User: The target is a PPM-type phosphatase domain-containing protein from a Chloroflexota bacterium, and this sequence may be only one domain of it. The binder is a nanobody, numbered sequentially along the chain.
Target sequence: MLWLGQFGIADGKAQEETPWVGVFPDETRGPEASDLLLIVQPATAESVEFCSELKEAVGSVFHKSKLSLTGGLLRALREAHENLREWNRKSLKEHWVAAGISCAAVRGNEVYLAQVAPAGAAFYRTSEIRQVRPQLADALEPLGMFDEFWPEFSLFEMEEGDRLLLMTPGLAQSLPEEGLAGSLALPADEVLPAVYRQANALPDCGAVLIAALPSLEGDVEEPSAKLIADG
Starting nanobody: QVQLQESGGGLVQAGGSLRLSCAASAAKTTPFFMGWYRQAPGKERAAAAAALKDGSASAADSVKGRFTISRDNAKNTVYLQMNSLKPEDTAVYYCAANYGLLTGDLYWGQGTQVTVSS

Backbone model:
Amino acid sequence: MLWLGQFGIADGKAQEETPWVGVFPDETRGPEASDLLLIVQPATAESVEFCSELKEAVGSVFHKSKLSLTGGLLRALREAHENLREWNRKSLKEHWVAAGISCAAVRGNEVYLAQVAPAGAAFYRTSEIRQVRPQLADALEPLGMFDEFWPEFSLFEMEEGDRLLLMTPGLAQSLPEEGLAGSLALPADEVLPAVYRQANALPDCGAVLIAALPSLEGDVEEPSAKLIADG
Amino acid sequence: QVQLQESGGGLVQAGGSLRLSCAASAAKTTPFFMGWYRQAPGKERAAAAAALKDGSASAADSVKGRFTISRDNAKNTVYLQMNSLKPEDTAVYYCAANYGLLTGDLYWGQGTQVTVSS
């Protein structure tokens, strides 16, 4: 079972809705239900005003799609990219809009992650952190900036104790890796509060946590039995 | 149904000034973007100056320092003050507005002719 959580800070204040964090649950229930979670990072100061529109467009296109999860992610990101390209082609350079994004489609214990730089994520397993960022981070090719469109995909088959944390890049940069590992080792419902305490001086940031909880298999009685009963 | 009405074009001698205005009507909300584009004979339409709802304004390098854009969000109106006009500024000037970058196209006015004589 995957636990999903998020926080966002805008204008120095924690808010339930921010431009940087999108949560788009699947209204269908069942084993094929797939939730979409995303982090948007404006690549320029002028792009900040568009983050809310960008996240809503991606969420809408993904959930209206009847494609595979990776097909739906790709279509949503490509449409956003092409719309931003058309705007930028017609606009003064000072008004160009560009953004990085991390999009996670969650189904069962699987997480399909698509990223366009600037983007940041960390995967935690067995007391170790692996940074998950686009290979093109040193080339920096955000949505809307160039004709090429190269999102990077990762698949995570989540196991008990695994954590995937999506973050705005500024938040990721502000957290020492050892401190982040300590936060990710906490119980699932304590991870984001710990990250938040280190982030609350930042004016604009966000995070999404995907945490794998103990299985109902075996002898883990209270969580397993409770989850089955809630079923 | 958004309609843009331009005014203020005309004939002027080099070194002169004109002020263009454009009002967006039938709109329920303030457009995110309003701007001026121009198209000289034989050329493609290009942005001359633009202003975002948040007050960010800019002009193309070829007219920086001479053209100033201003915007009245309450009236959904944009103005272009054109000073030190040159014959190269001769073009049809089009007003444009956009209400959502990812969900809509630019709306265009009919254009107003600006002619700068030497």
């Amino acid at each position: 079972m995957l636990w999903l959580g998020q926080f966002g800070i805008a204008d120095g204040k924690a808010q339930e809705e921010t431009p940087w964090v999108g949560v788009f649950p699947d209204e269908t229930r069942g084993p094929e239900a797939s939730d979409l979670l995303l982090i948007v990072q404006p690549a320029t100061a002028e792009s900040v005003e568009f983050c809310s529109e960008l996240k809503e467009a991606v969420g809408s296109v993904f959930h209206k799609s009847k494609l595979s999860l990776t097909g739906g992610l790709l279509r949503a990101l490509r449409e956003a990219h092409e719309n931003l390209r058309e705007w930028n082609r017609k606009s003064l350079k000072e008004h160009w809009v560009a953004a990085g994004i991390s999009c996670a489609a969650v189904r069962g214990n699987e997480v399909y992650l698509a990223q366009v730089a600037p983007a940041g994520a960390a995967f935690y397993r067995t007391s170790e952190i692996r940074q998950v960022r686009p290979q093109l981070a040193d080339a920096l090719e955000p949505l809307g900036m160039f004709d090429e469109f190269w999102p990077e995909f990762s698949l995570f088959e989540m196991e008990e104790g695994d954590r995937l944390l999506l973050m705005t890049p500024g938040l990721a940069q502000s957290l020492p890796e050892e401190g982040l590992a300590g936060s990710l080792a906490l119980p699932a419902d304590e991870v984001l509060p710990a990250v938040y305490r280190q982030a609350n001086a930042l004016p604009d940031c966000g995070a999404v946590l995907i945490a794998a909880l103990p299985s109902l298999e075996g002898d883990v009685e209270e969580p397993s039995a409770k989850l089955i009963a809630d079923g | 149904q958004v309609q843009l009405q331009e005014s203020g074009g005309g004939l002027v001698q080099a070194g002169g000034s004109l002020r263009l205005s454009c009002a967006a009507s039938a709109a329920k909300t303030t457009p995110f973007f309003m701007g001026w584009y121009r198209q000289a004979p034989g050329k493609e339409r290009a942005a001359a100056a633009a202003a975002l709802k948040d007050g960010s304004a800019s002009a193309a390098d070829s007219v920086k320092g001479r053209f100033t854009i201003s915007r009245d969000n309450a009236k959904n109106t944009v103005y272009l003050q054109m000073n030190s006009l040159k014959p190269e500024d001769t073009a049809v000037y089009y007003c444009a507005a956009n209400y959502g970058l990812l969900t809509g196209d630019l709306y265009w006015g009919q254009g107003t002719q600006v002619t700068v004589s030497s």
How does the starting design sit?

Advisor: Mostly on target helices rich in glutamate, with greasy patches between the charges. In CDR1, Phe32 lies against the target's Glu49 and Phe50, and Phe33 against Trp87. In CDR2, Leu52 meets His95, Ser56 hydrogen-bonds to Glu46, and Ser58 to Glu94. In CDR3, Leu101 covers Phe50 and Trp87, while Leu102 nestles among Glu53, Leu54, Ala57, Asn83 and Leu84. Framework Lys64 forms a salt bridge with Glu94. One awkward spot is the binder's Asp54, an acid close to Glu46 and Glu49. A computer model predicts these interfaces and scores the changes in binding; nothing here is measured, and whether any design really binds is unknown.

User: Take F32L, N98D and G100S together. Phe32 touches Glu49 and Phe50, Asn98 grazes Trp87, and Gly100 grazes Glu53. What happens?

Advisor: The combined predicted effect is negative, so the starting design remains the running best. The contacts don't explain why: Leu32 keeps its neighbors, Asp98 rests more fully on Trp87, Ser100 hydrogen-bonds to Glu53, and the binder's Asp61 gains a salt bridge with Lys93. One possible cost is the new negative charge of Asp98 near a glutamate-rich surface, but the three mutations can't be separated.

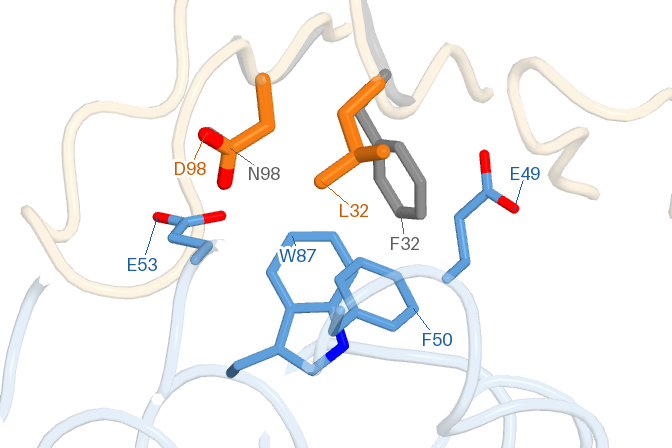
F32L and N98D near the target's Glu49, Phe50, Glu53 and Trp87, with old side chains in gray, new ones in orange and target residues in blue. The close-ups each come from a single predicted structure, whose polar contacts are dashed; a bond that most other predictions lack is treated as absent in the text.

User: What about L52Y alone? Leu52 lies against His95.

Advisor: It is expected to be a much weaker binder, and Leu52 stays. The model finds no dependable placement for the variant, so Tyr52's contacts can't be read. Tyrosine is bulkier and more polar than leucine, which may suit this spot poorly.

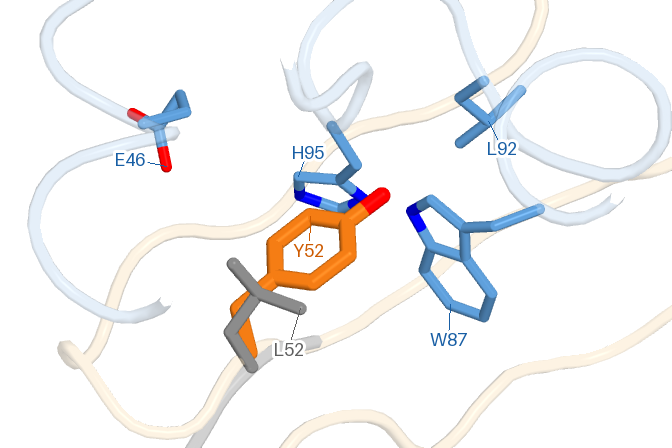
L52Y, laid onto the earlier design's pose, near the target's Glu46, Trp87, Leu92 and His95.

User: And T103Y? Thr103 makes only slight contact with Glu53.

Advisor: This design is a poorer predicted binder, so the starting design still leads. Its pose is too uncertain to show what Tyr103 does. The much larger side chain may simply be hard to fit at this edge of CDR3.

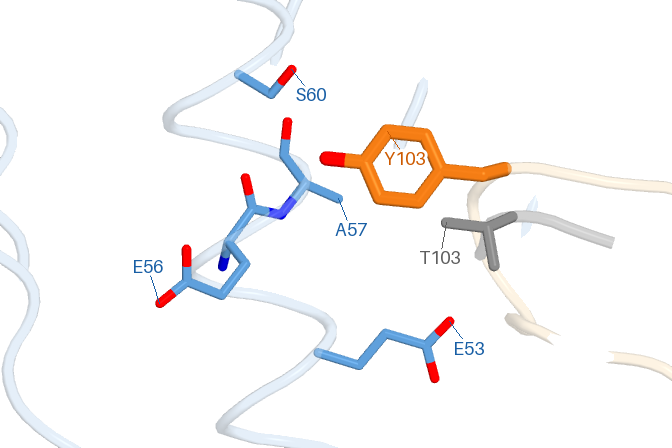
T103Y near the target's Glu53, Glu56, Ala57 and Ser60.

User: Next, L52N, L101K and L102F at once. Leu52 meets His95; Leu101 covers Phe50 and Trp87, with a backbone hydrogen bond to Glu53; Leu102 fills the pocket around Leu54, Ala57 and Leu84, with backbone hydrogen bonds to Glu53 and Asn83.

Advisor: The predicted effect is strongly negative, and the running best is unchanged. No trustworthy pose emerges. Two of the mutations put polar or charged groups where leucines met largely nonpolar surface, a plausible cost, though the result belongs to all three together.

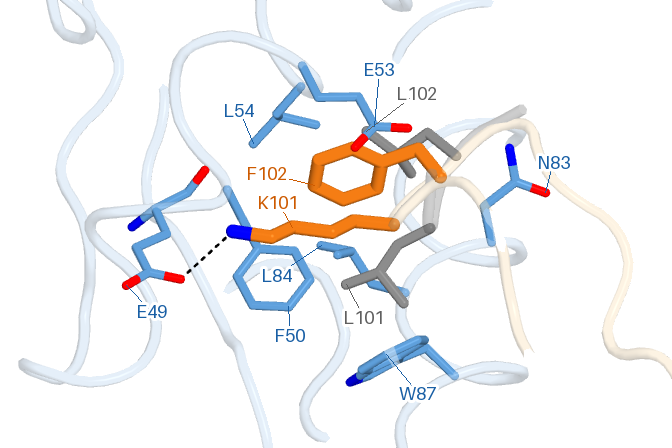
L101K and L102F near the target's Glu49, Phe50, Glu53, Leu54, Asn83, Leu84 and Trp87.

User: Try L101P by itself, then. Leu101 has the contacts just described.

Advisor: It is a better predicted binder and becomes the running best. Pro101 still covers Phe50 and Trp87 and adds Leu84, while its neighbor Leu102 reaches Ala80. The backbone hydrogen bond to Glu53 is lost. Keeping a nonpolar side chain against this greasy patch probably helps offset that loss.

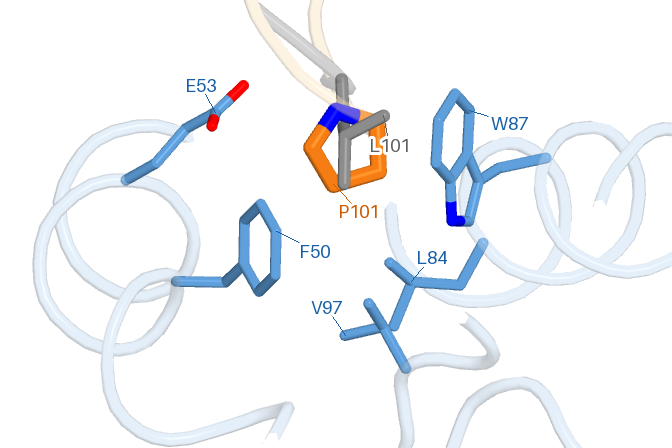
L101P near the target's Phe50, Glu53, Leu84, Trp87 and Val97.

User: On that Pro101 design, consider A50R, A57F and G100H. Ala50 lightly touches Leu92 and His95, Ala57 touches His95, and Gly100 touches Glu53.

Advisor: The trio is expected to be a much weaker binder, so the Pro101 design is kept. The model cannot place it reliably. All three replace very small residues with large ones, and crowding is a reasonable suspicion, but no single mutation can be blamed.

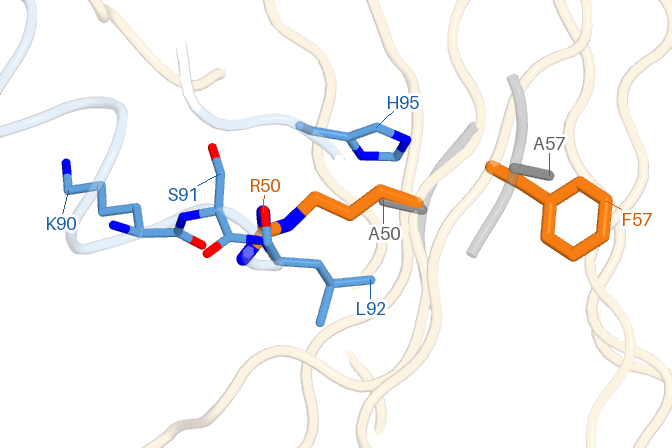
A50R and A57F, laid onto the earlier design's pose, near the target's Lys90, Ser91, Leu92 and His95.

User: Does L52Y fare differently now that position 101 is proline? Leu52 still rests on His95.

Advisor: No, the predicted effect is again strongly negative, and Leu52 is retained. The pose is again unreliable, so the contacts give no explanation. The repeat does suggest that the problem with tyrosine's size or polarity doesn't depend on having Leu101 nearby.

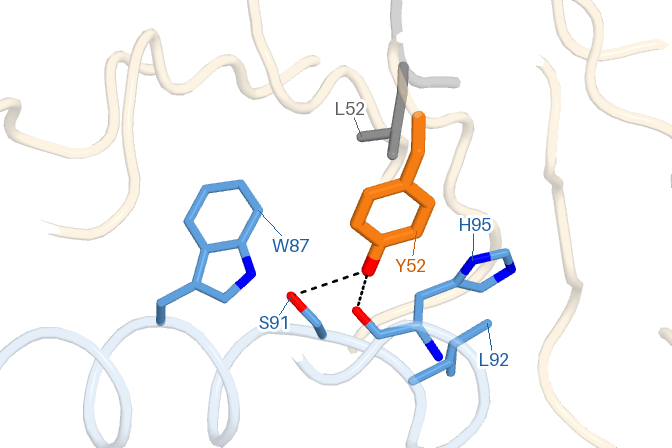
L52Y in the Pro101 design, near the target's Trp87, Ser91, Leu92 and His95.

User: How about L52F with A57T and N98L? Leu52 and Ala57 both meet His95, Ala57 only lightly, and Asn98 brushes Trp87.

Advisor: Together they make a much poorer predicted binder, and the Pro101 design still leads. There is no settled pose to interpret. Phe52 is nonpolar but larger than leucine, so size may matter here, although the other two mutations could be responsible.

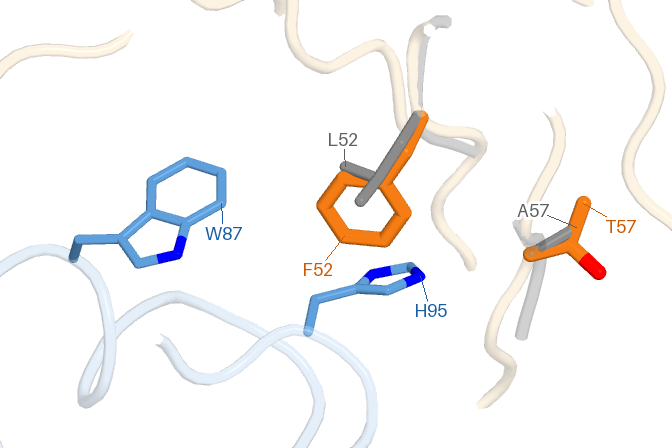
L52F and A57T, laid onto the earlier design's pose, near the target's Trp87 and His95.

User: Now S56A, a small change. In the Pro101 design, Ser56 hydrogen-bonds to His95.

Advisor: Small as it is, this mutation is expected to give a much weaker binder, and Ser56 stays. Ala56 keeps only a faint contact with His95, and Phe32 loses its contact with Trp87. Alanine has no hydroxyl to make the hydrogen bond, which likely accounts for part of the drop.

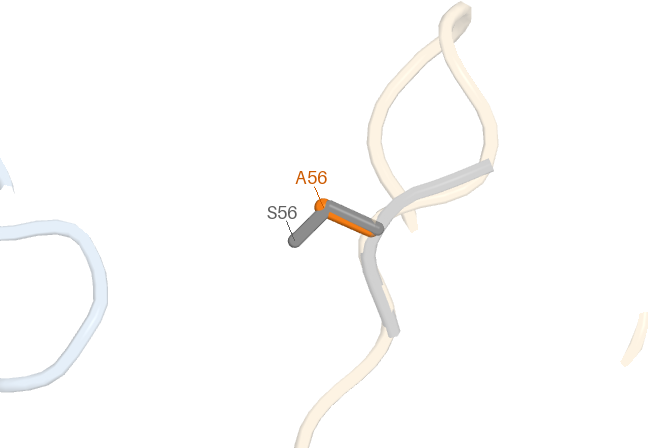
S56A, with the old binder laid onto the new pose and no target residue close enough to be drawn.

User: And L106I, which only changes the shape of the side chain? Leu106 lightly touches Trp87 and Lys90.

Advisor: The predicted effect is negative, and the Pro101 design is kept. Ile106 touches only Lys90, and Pro101 loses Leu84. Leu102 gains Asn83 and Thr103 gains a backbone hydrogen bond to Glu53, but the binder's Asp61 now sits near Glu94. That pairing of like charges may contribute, though the picture is mixed.

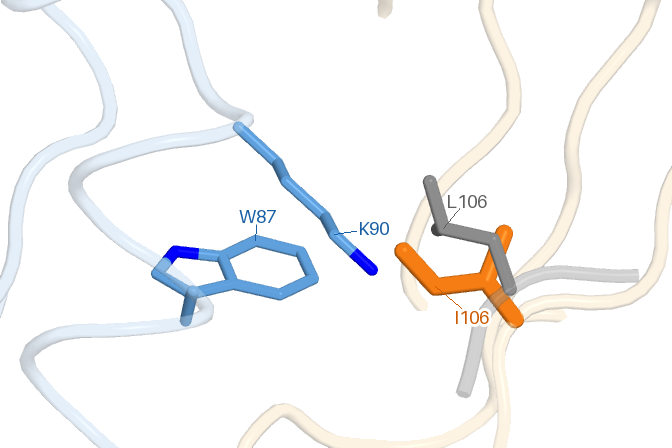
L106I near the target's Trp87 and Lys90.

User: What do F32V, A51L and G100H do together? Phe32 covers Phe50 and Trp87, Ala51 grazes His95, and Gly100 grazes Glu53.

Advisor: This design is a much poorer predicted binder, so nothing is carried forward. Its pose can't be trusted. Val32 offers less surface than phenylalanine and no aromatic ring, a possible loss beside Phe50 and Trp87, but the other mutations may matter as much.

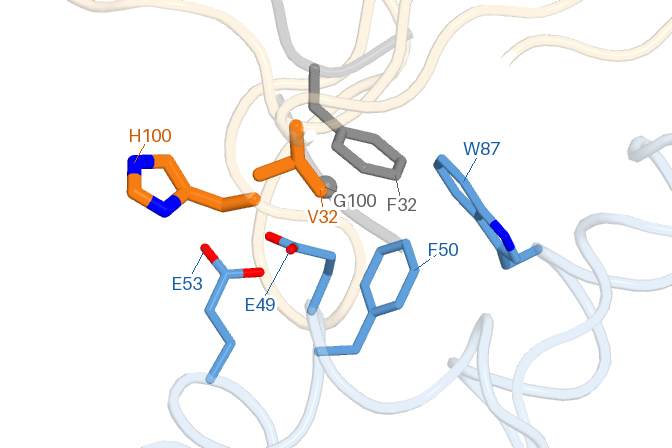
F32V and G100H near the target's Glu49, Phe50, Glu53 and Trp87.

User: Then A57P, A59R and G100P? Ala57 lightly touches His95, Ala59 Leu92, and Gly100 Glu53.

Advisor: The predicted effect is strongly negative, and the Pro101 design holds its place. With no dependable pose, the contacts cannot say why. Arg59 would bring bulk and charge toward a leucine, which might hurt, but the three changes are inseparable.

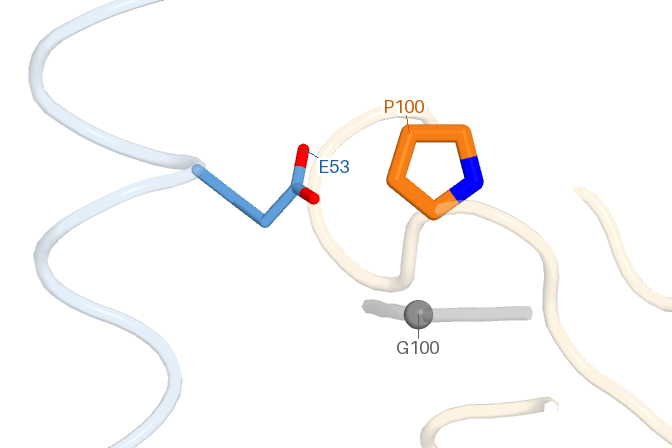
G100P near the target's Glu53.

User: What about a proline elsewhere in CDR3, G104P? Gly104 has no steady contact with the target.

Advisor: It is expected to be a much stronger binder and becomes the running best, now with Pro101 and Pro104. Pro104 lies against Asn83, Glu86 and Trp87, and its backbone hydrogen-bonds to Lys90. Glycine has no side chain, so the likely gain is new nonpolar surface where there was none.

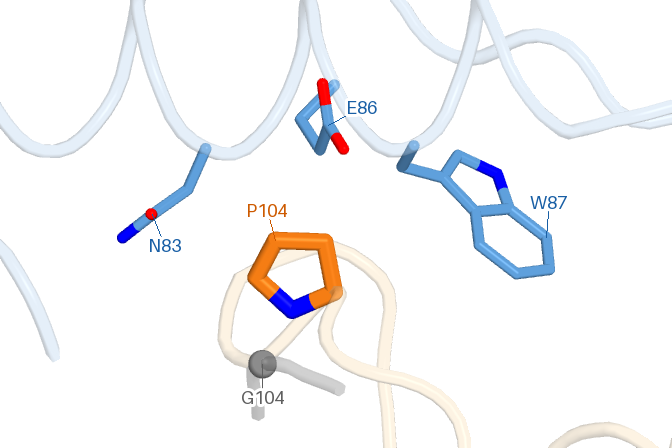
G104P near the target's Asn83, Glu86 and Trp87.

User: On top of that, A50S, P101Y and D105H? Ala50 grazes Leu92 and His95, Pro101 covers Phe50, Glu53, Leu84, Trp87 and Val97, and Asp105 grazes Lys90.

Advisor: The trio is a better predicted binder, and all three mutations are carried forward. Ser50 hydrogen-bonds to His95, while Ser56 gives up its own bond there. Tyr101 keeps Phe50, Trp87 and Val97 and regains the backbone hydrogen bond to Glu53. His105 only skims Glu86, and Leu52 now reaches Trp87. Tyr101's aromatic ring suits a patch containing Phe50 and Trp87, but this result alone can't apportion the credit.

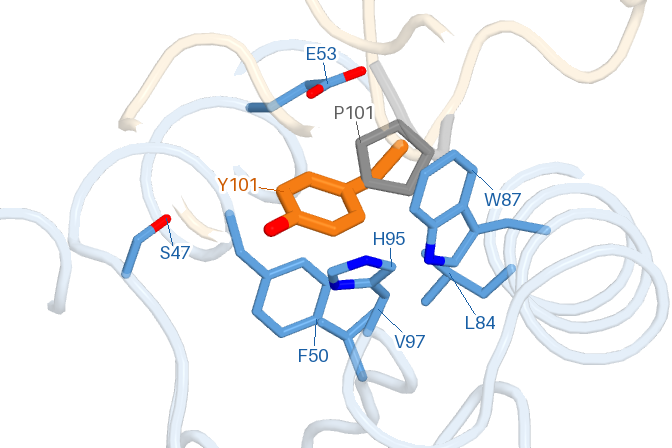
P101Y near the target's Ser47, Phe50, Glu53, Leu84, Trp87, His95 and Val97.

User: Is L52Y any different in this new setting, where Leu52 touches both Trp87 and His95?

Advisor: It is still expected to be a much weaker binder, and Leu52 remains. This time the contacts can be read: Tyr52 also meets Trp87 and His95, but the pose shifts and Ser50 loses its hydrogen bond to His95. The larger side chain may be displacing its surroundings.

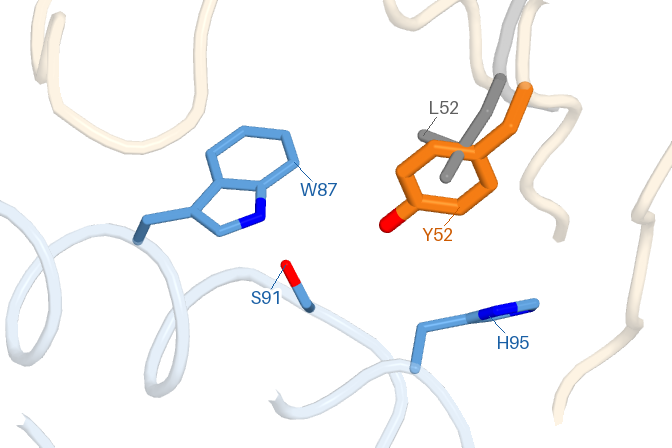
L52Y in the Tyr101 design, near the target's Trp87, Ser91 and His95.

User: And Y101P, which returns only that position to proline? Tyr101 covers Phe50, Trp87 and Val97, with a backbone hydrogen bond to Glu53.

Advisor: The predicted effect is strongly negative, so Tyr101 stays. Pro101 touches Phe50, Glu53, Leu84, Trp87 and Val97, Phe32 gains Phe50, and Asn98 gains Trp87. However, the backbone hydrogen bond to Glu53 goes, as does Leu52's contact with Trp87. Losing the aromatic ring probably matters too. This isolates tyrosine's value at 101, at least alongside Ser50, Pro104 and His105.

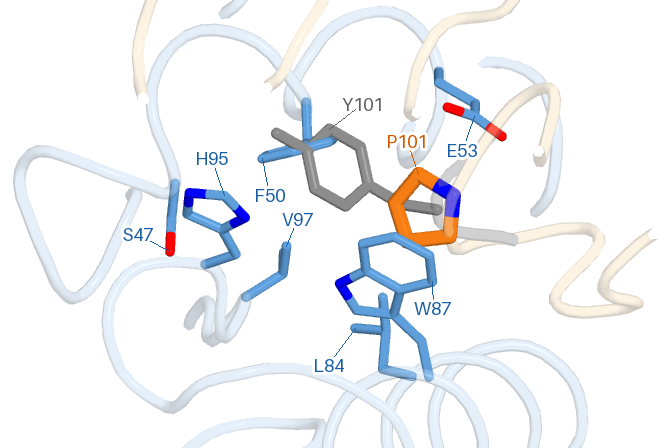
Y101P near the target's Ser47, Phe50, Glu53, Leu84, Trp87, His95 and Val97.

User: Which design comes out best overall, and what does this target want from a binder?

Advisor: The best is the design carrying A50S, L101Y, G104P and D105H, predicted to bind much more strongly than the starting one.
Final nanobody: QVQLQESGGGLVQAGGSLRLSCAASAAKTTPFFMGWYRQAPGKERAAAASALKDGSASAADSVKGRFTISRDNAKNTVYLQMNSLKPEDTAVYYCAANYGYLTPHLYWGQGTQVTVSS

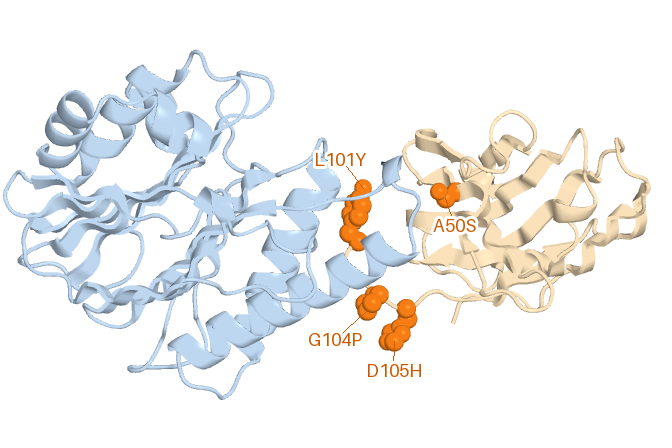
The whole final complex, with the target in pale blue, the binder in pale orange and the side chains changed from the start as orange spheres.

The predictions favor a CDR3 that covers the greasy patches between the target's glutamates. Position 101 wants nonpolar or aromatic surface against Phe50 and Trp87: proline improves on leucine early on, but tyrosine is clearly preferred in the final setting. Leu102 fills the pocket around Leu54, Ala57, Ala80 and Leu84; phenylalanine there was tried only in a losing group. Pro104 supplies useful contact where glycine has none. Thr103 and Leu106 are favored over tyrosine and isoleucine.

In CDR2, keep Leu52: tyrosine fails in three settings, while asparagine and phenylalanine fail only in company. His95 appears to want a small polar partner, first Ser56 and later Ser50. Around the edge, Ser58 and Lys64 engage Glu94, and Asp61 pairs with Lys93.

Avoid bulk at position 52, and be wary of it at 50, 57 and 59, where the evidence comes only from groups of mutations. The same doubt covers replacing Phe32 or Gly100. Added acids also deserve caution on so glutamate-rich a surface, though no mutation here tests that alone.